# Design review: a helical minibinder for a gamma-glutamylcyclotransferase family protein

The binder covers a broad surface of helices, loops and a little strand on a gamma-glutamylcyclotransferase family protein from Rhabditida. Aromatic and aliphatic side chains lie among charged ones there, and the binder meets them with two helices and its loops.

Target sequence: MENNIYVFVYGTLKKNEPNNHVISDTKTGCHEFISSAKTIPKYTLVVGTKFNIPFCLEIKNKGNQIVGEVYKIDSKKLEVLDELEGYPKFYTRKLIDVICEDGNILKAWIYLLPKYGDEFLKEVSEEMICYSSKGSHGREYVTRSQREERDRNYRLRENPLYYVGLGQDV

Starting binder: PSIFEDEEELDELIRYLMRRLRRLMRRLQRRRRRGGSSDEGDSEDELLESRIDRVWDQIEFLIEVREEQRRKRRN

Backbone model:
């Protein structure tokens, strides 16, 4: 059984973005960069939280065609990406049409944030069509090591288990 | 818009991701004790660190949503 699996990425998984190595690692499956591409359906692409994390949302009658990249992958790599993105519990994914630079149309998986709060939407960036971790939209992505470096005065919070759970289980 | 139906649904997802984060952190710690600085081990550690970073991002997002919902209930 041969299936061509394509994934469209719009955030930190793009070339020259912090997590591209998850796609390109040859020990966890196969990949091939196909093209820069644009979604045919419209989505709302923003950055949110104090760490400027990219989110792609499906909001009825809103959004833009999103610029990103298409990769051909095998099923092993798709499992790696599903694990990375927390699919299906955190992100959902949809098979959508994307248009490549040469005009070719492919069906590719896109990860989408299915649930969020009303107040969250008030705090996100302006909508964008192309994401950059360097913050061309005014909000630079904050890596985990940068968070630790910026929080040096709060060394008591260097224990991830305390930060994410143990102190909040009261 | 898709909103969490109640705080318990949100809390359950947060607990789930925190358990995953704990497992990933312990796995990384065990690998660092056993493996040392093998080239093959470095690649696997980088992927594990990326998974940790992503789960951490997801938890931060959900905690912000929960805090906002709690503030609205108090007002």
């Amino acid at each position: 059984m041969e299936n061509n699996i394509y994934v469209f990425v719009y955030g930190t998984l793009k070339k020259n973005e912090p997590n591209n190595h998850v796609i390109s690692d040859t020990k966890t499956g196969c990949h091939e960069f196909i093209s820069s591409a644009k979604t045919i359906p419209k989505y709302t692409l923003v950055v949110g939280t104090k760490f400027n994390i990219p989110f792609c949302l499906e909001i009825k009658n809103k959004g833009n065609q999103i610029v990103g990249e298409v990769y051909k992958i095998d099923s092993k790599k798709l499992e790696v990406l599903d694990e990375l993105e927390g699919y299906p519990k955190f992100y959902t994914r949809k098979l959508i049409d994307v248009i490549c630079e040469d005009g070719n149309i492919l069906k590719a998986w896109i990860y989408l944030l299915p649930k969020y709060g009303d107040e969250f939407l008030k705090e996100v960036s302006e909508e964008m069509i192309c994401y950059s971790s360097k913050g061309s939209h005014g909000r630079e992505y904050v890596t985990r090591s940068q968070r630790e470096e910026r929080d040096r005065n709060y060394r008591l919070r260097e224990n991830p288990l305390y930060y994410v759970g143990l102190g909040q289980d009261v | 818009p898709s909103i969490f139906e109640d705080e318990e649904e949100l809390d359950e997802l947060i607990r789930y991701l925190m358990r995953r984060l704990r497992r990933l952190m312990r796995r990384l710690q065990r690998r660092r004790r056993r493996g040392g600085s093998s080239d093959e081990g470095d690649s696997e550690d980088e992927l594990l660190e990326s998974r940790i970073d992503r789960v951490w991002d997801q938890i931060e997002f959900l905690i912000e949503v929960r805090e906002e919902q709690r503030r609205k209930r108090r007002n």

All structures here are models, and every effect on binding is a computed estimate that no experiment has checked. Each round mutates the template, meaning the highest-ranked design so far, and is compared with it.

## 1. M18Q + R54N

Predicted binding is essentially unchanged, and the starting design remains the template. In the binder's second helix, Arg54 forms a salt bridge with target Glu85 and a hydrogen bond with Thr12. The shorter Asn54 gives these up and hydrogen bonds to target Asn19 and the Leu84 backbone, perhaps an even trade. Binder position 18, in the first helix, only grazes the target as either methionine or glutamine.

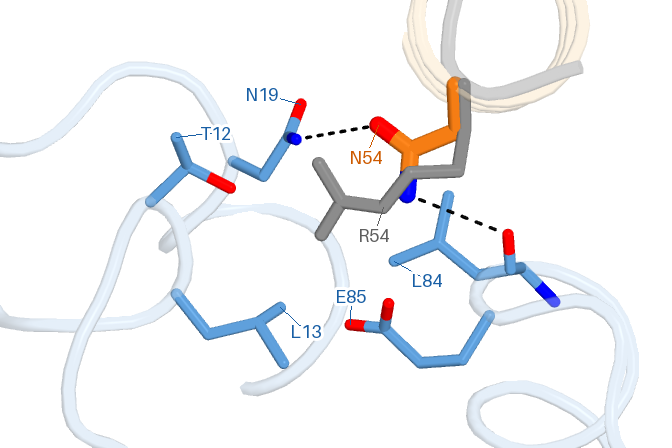
R54N near target Thr12, Asn19, Leu84 and Glu85, with the old side chain gray, the new one orange and target residues blue. Here and below, any dashes link polar atoms that lie close in one sampled model; only those that persist from model to model count as bonds in the text.

## 2. L17F + D57F + Q58I

This variant ranks higher and becomes the template. Binder Leu17 hardly reaches target Phe90, whereas Phe17 lies against Gly86, Lys89 and Phe90. Binder Phe57 trades aspartate's polar bonds to target Tyr141 and Arg147 for contact with Phe51, Ile53 and Tyr141, while binder Glu60 picks up the Arg147 salt bridge.

Binder Ile58 stays against target Phe90 without glutamine's hydrogen bond to the Glu85 backbone. Burying more nonpolar surface plausibly explains the gain, although no single mutation can be credited.

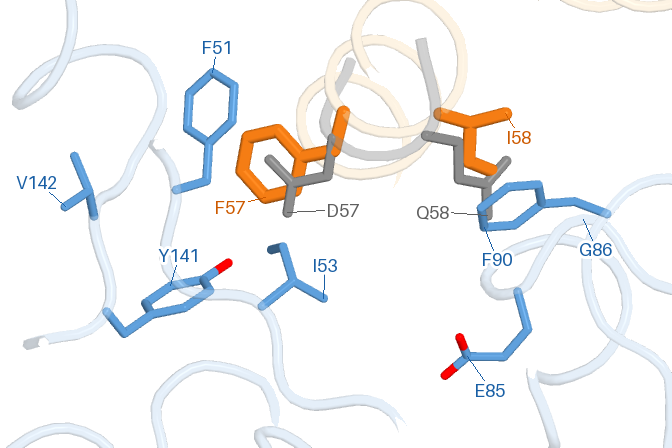
D57F + Q58I with target Phe51, Ile53, Glu85, Phe90 and Tyr141.

## 3. M18W + M25E + F57W

The ranking hardly moves, so the template stays. Binder Trp57 keeps target Phe51 and Ile53 and reaches Phe55, Phe90 and Tyr91 in place of Tyr141. In the first helix, Trp18 shifts to target Leu161, Tyr162 and Leu166, while Glu25 loses methionine's contacts with those leucines. The larger rings may add little, or their gains may be offset by losses.

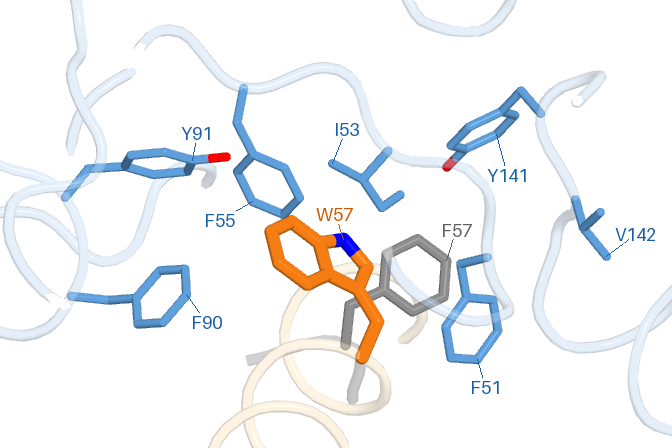
F57W among target Phe51, Ile53, Phe55, Phe90, Tyr91 and Tyr141.

## 4. I58V + V65F + E68K

Predicted binding is sharply reduced, and the mutations are dropped. The model cannot place this variant reliably, so its contacts are unknown. In the template, binder Ile58 touches target Phe90, Val65 skims Gly117, and Glu68 hydrogen bonds to the backbone of Asp118 and Glu119. Lysine might seem suited to that acidic loop, but any benefit could be masked by crowding from binder Phe65 or looser packing at Val58.

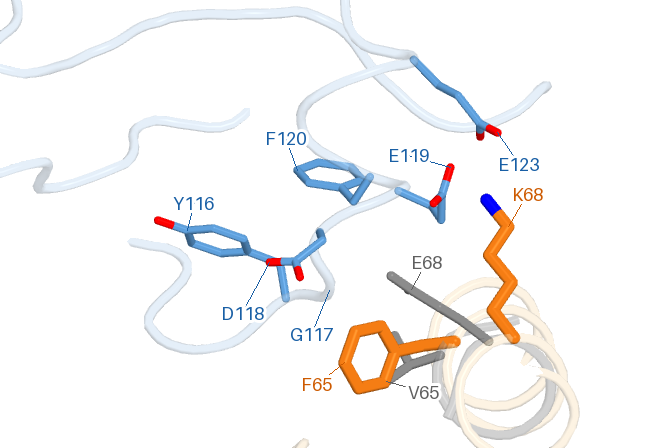
E68K + V65F laid onto the template's pose, beside target Gly117, Asp118, Glu119 and Phe120.

## 5. R20E + R51Y + K72L

The variant ranks lower and is set aside. Binder Arg20 and Arg51 both form salt bridges with target Glu83, and binder Lys72 pairs with Asp118. Glu20 and Leu72 find no lasting partner, while Tyr51 rests against target Glu83 and Leu84 without supplying a charge. Losing these complementary charges is the likely cost.

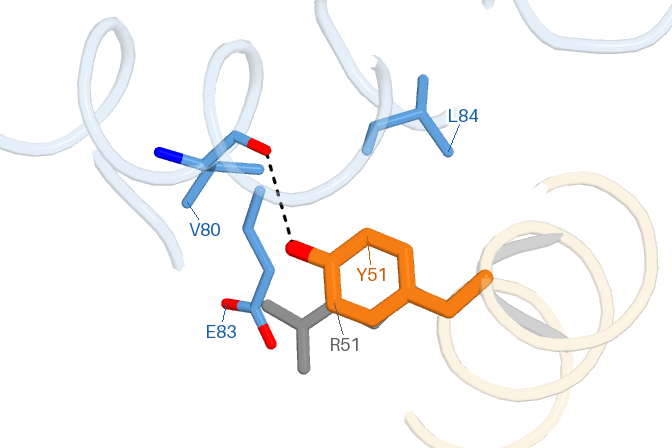
R51Y beside target Val80, Glu83 and Leu84.

## 6. P1K + E9Y + I59M

A large drop in predicted binding leaves the template in place. Binder Pro1 touches target Tyr116, but Lys1 makes no stable contact. Binder Tyr9 loses glutamate's salt bridge to target Lys115, and the backbone hydrogen bond from binder Ser2 to target Tyr116 also disappears. Since binder Met59 retains the contact with target Pro160, a loosened N-terminus is the more visible explanation.

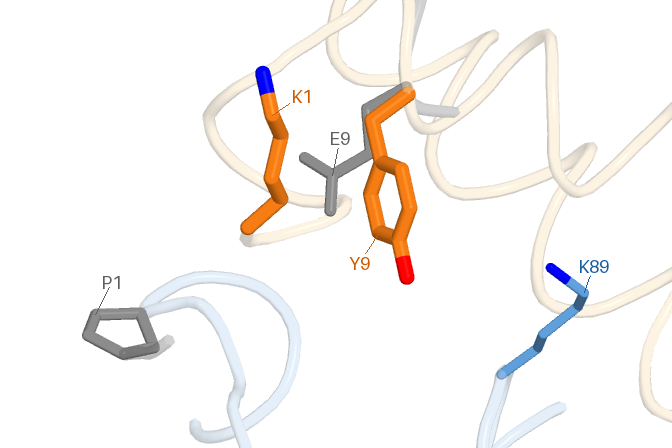
P1K + E9Y with target Lys89, the old binder laid onto the new pose.

## 7. D42A + F57L

Predicted binding holds level, and neither mutation is kept. Binder position 42 has no regular partner before or after. Binder Leu57 still covers target Phe51 and Ile53, exchanging Tyr141 for Arg147, which suggests that this site does not require an aromatic ring.

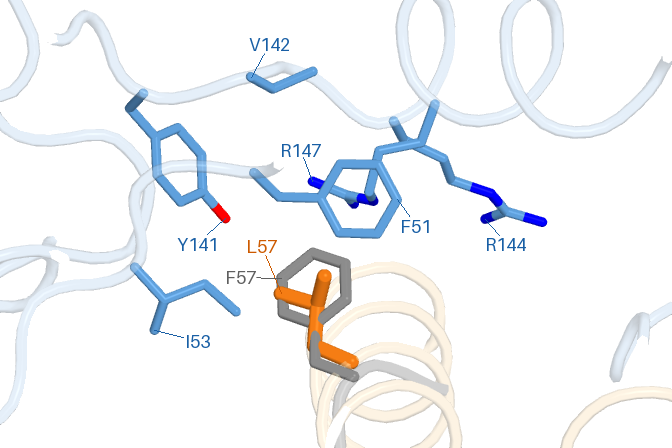
F57L near target Phe51, Ile53, Tyr141 and Arg147.

## 8. E46M + F61L

Here predicted binding is reduced, and the template stands. Binder Met46 preserves glutamate's contacts with target His21. Binder Phe61 spans target Phe90, Leu113, Tyr116 and Phe120, but Leu61 reaches only the phenylalanines, and binder Ser2 loses its bond to target Tyr116. Poorer filling of this hydrophobic pocket is the probable cause.

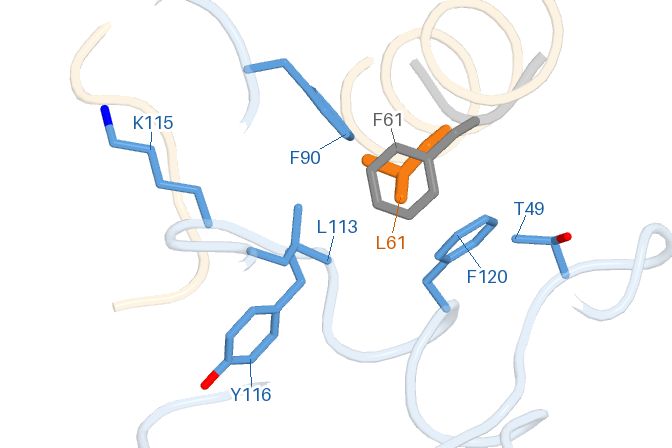
F61L with target Phe90, Leu113, Tyr116 and Phe120.

## 9. Y16W + L47I + F61I

This combination ranks far lower and is discarded. Like leucine, binder Ile61 misses target Leu113 and Tyr116. Binder Trp16 keeps target Lys89, and binder Ile47 adds Asp25 and Thr28 to its Val22 contact. The binder also shifts on the surface, losing N-terminal links to target Lys115 and Tyr116. An underfilled pocket may contribute, though the other mutations could share responsibility.

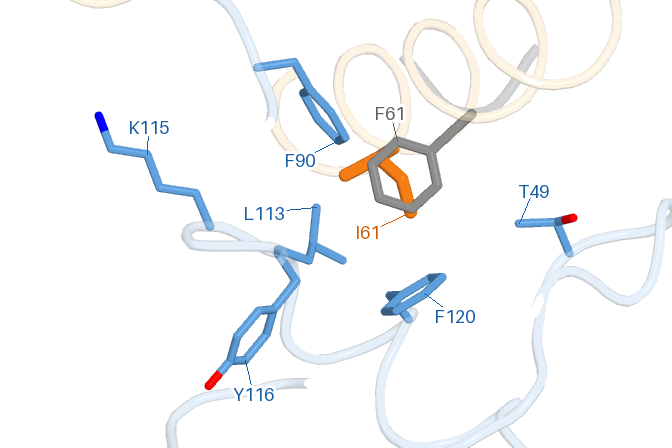
F61I with target Phe90, Leu113, Tyr116 and Phe120.

## 10. R54L + F61M

Predicted binding falls steeply, so the template is retained. No dependable binding position emerges, leaving only the old contacts to reason from. Binder Leu54 cannot reproduce arginine's salt bridge to target Glu85 or offer a side-chain hydrogen bond, and flexible Met61 lacks phenylalanine's flat face. Either could matter.

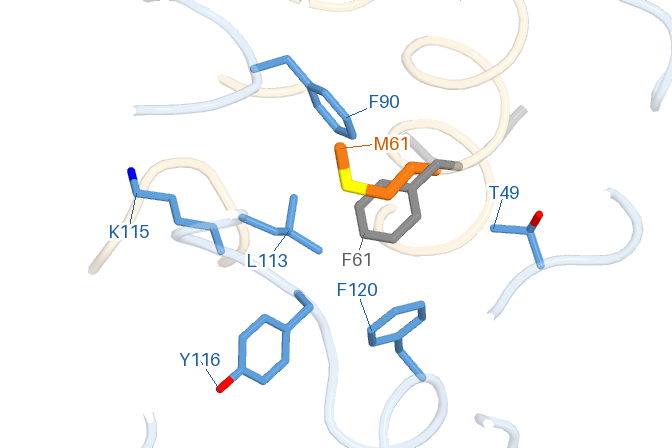
F61M laid onto the template's pose, near target Phe90, Leu113, Tyr116 and Phe120.

## 11. I58Y + L62F

The pair ranks much lower and is not carried forward. Binder Tyr58 adds hydrogen bonds to the backbone of target Leu84, Glu85 and Gly86, and both new rings keep contact with target Phe90. Yet binder Phe17 loses Phe90, and binder Ser2 and Trp56 lose hydrogen bonds to target Tyr116 and Tyr154. The extra bulk may displace neighbors at a cost that exceeds the local gains.

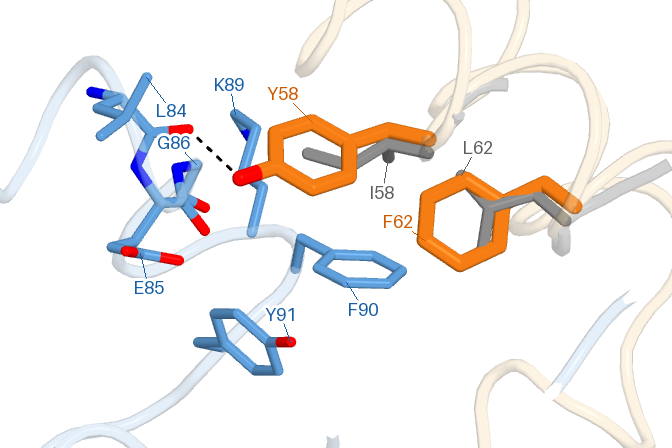
I58Y + L62F beside target Leu84, Glu85, Gly86 and Phe90.

## 12. F4D + I58V

With these mutations predicted binding is reduced, and the template is kept. Binder Val58 still touches target Phe90. Binder Asp4 loses phenylalanine's contact with target Lys115 and forms no salt bridge in its place, while binder Ser2 and Glu9 let go of target Tyr116 and Lys115. This points toward the N-terminus, but valine also appears in round 4 and cannot be cleared.

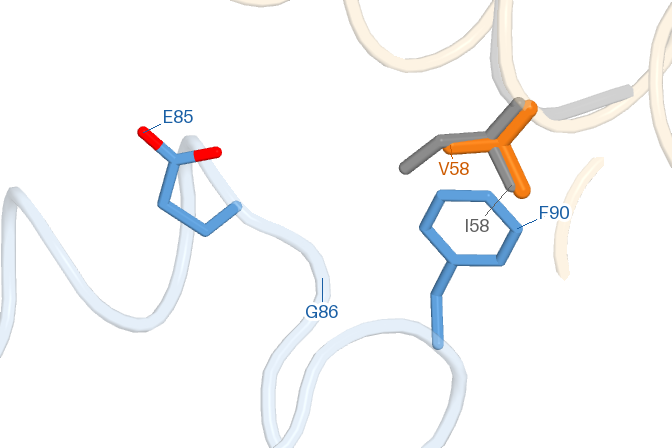
I58V near target Glu85, Gly86 and Phe90.

## 13. E46D + I52L + F57V

The variant ranks about level with the template, which stays. Binder Asp46 largely withdraws from target His21, and binder Leu52 leaves Arg144. Binder Val57 keeps target Phe51 and Ile53 but not Tyr141. Binder Glu60 also loses its bonds to target Arg147 and Tyr154, suggesting that these contacts contribute little.

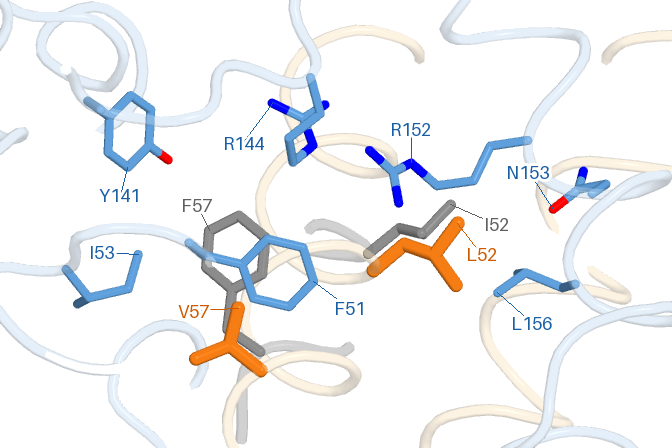
F57V + I52L with target Phe51, Ile53, Tyr141 and Arg144.

## 14. S2V + D53Q + F57W

Predicted binding is about the same, and the template carries on. Binder Trp57 makes the contacts seen in round 3. Binder Gln53 replaces a salt bridge to target Arg144 with hydrogen bonds to the backbone of Val142 and Arg144. Binder Val2 lacks serine's backbone bond to target Tyr116, so losing that bond alone probably does not explain the earlier declines.

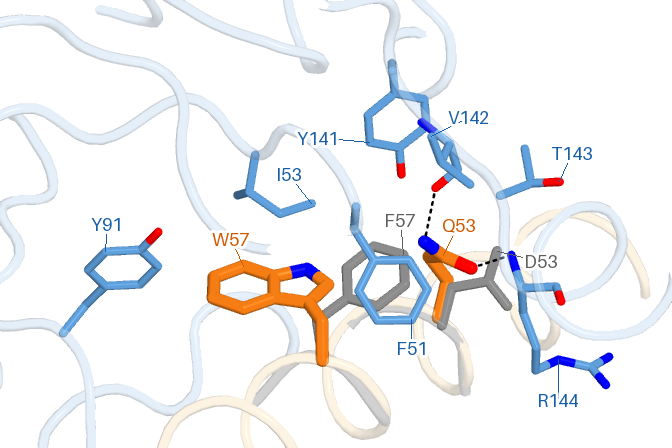
F57W + D53Q near target Phe51, Ile53, Tyr91, Val142 and Arg144.

## 15. R54N + E60A

Predicted binding is improved, and this variant becomes the template. Binder Asn54 gives up the target Glu85 salt bridge and hydrogen bonds to the Leu84 backbone. Binder Ala60 stays against target Phe51 while shedding its bonds to Arg147 and Tyr154. At the binder's N-terminus, Ile3 gains contact with target Tyr116 and Asp118, and Phe4 adds a backbone bond to Tyr116.

Removing long charged side chains may lower the cost of burial. R54N accompanied no gain in round 1, but the template and partner mutation differed, so the credit cannot be divided.

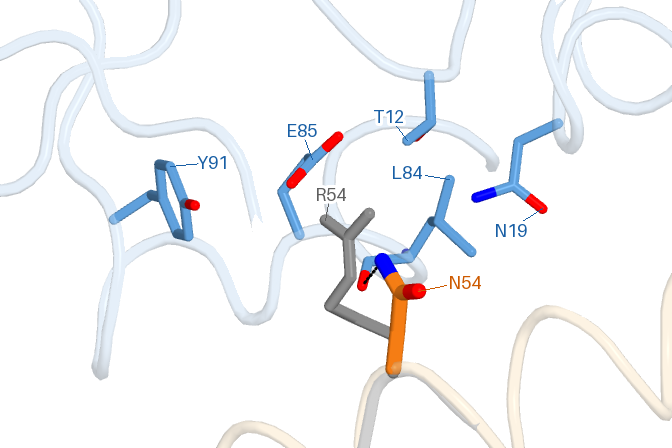
R54N with target Thr12, Asn19, Leu84, Glu85 and Tyr91.

## The final design and what the target favors

The round 15 design is the best overall. It carries L17F + R54N + D57F + Q58I + E60A and ranks above the start, with a confidently modeled interface.

Final binder: PSIFEDEEELDELIRYFMRRLRRLMRRLQRRRRRGGSSDEGDSEDELLESRIDNVWFIIAFLIEVREEQRRKRRN

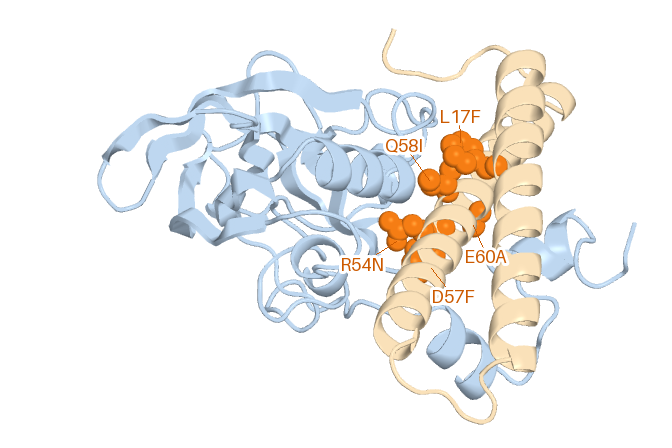
The final complex, with the target pale blue, the binder pale orange and side chains that differ from the start as orange spheres.

The predictions favor a hydrophobic center, with binder Phe17, Ile58 and Phe61 around target Phe90. Every variant replacing Phe61 or Ile58 ranks lower, though always alongside other mutations. Binder position 57 is more forgiving: valine, leucine, phenylalanine and tryptophan all cover target Phe51 and Ile53. Nearby, the models favor the compact pairing of polar Asn54 with Ala60.

At the edges, they favor keeping binder Arg20 and Arg51 near target Glu83, Lys72 near Asp118, and Phe4 and Glu9 against Lys115. The changes to avoid are aliphatic replacements at binder position 61, paired aromatic bulk at 58 and 62, and combinations that strip the edge salt bridges or detach the N-terminus.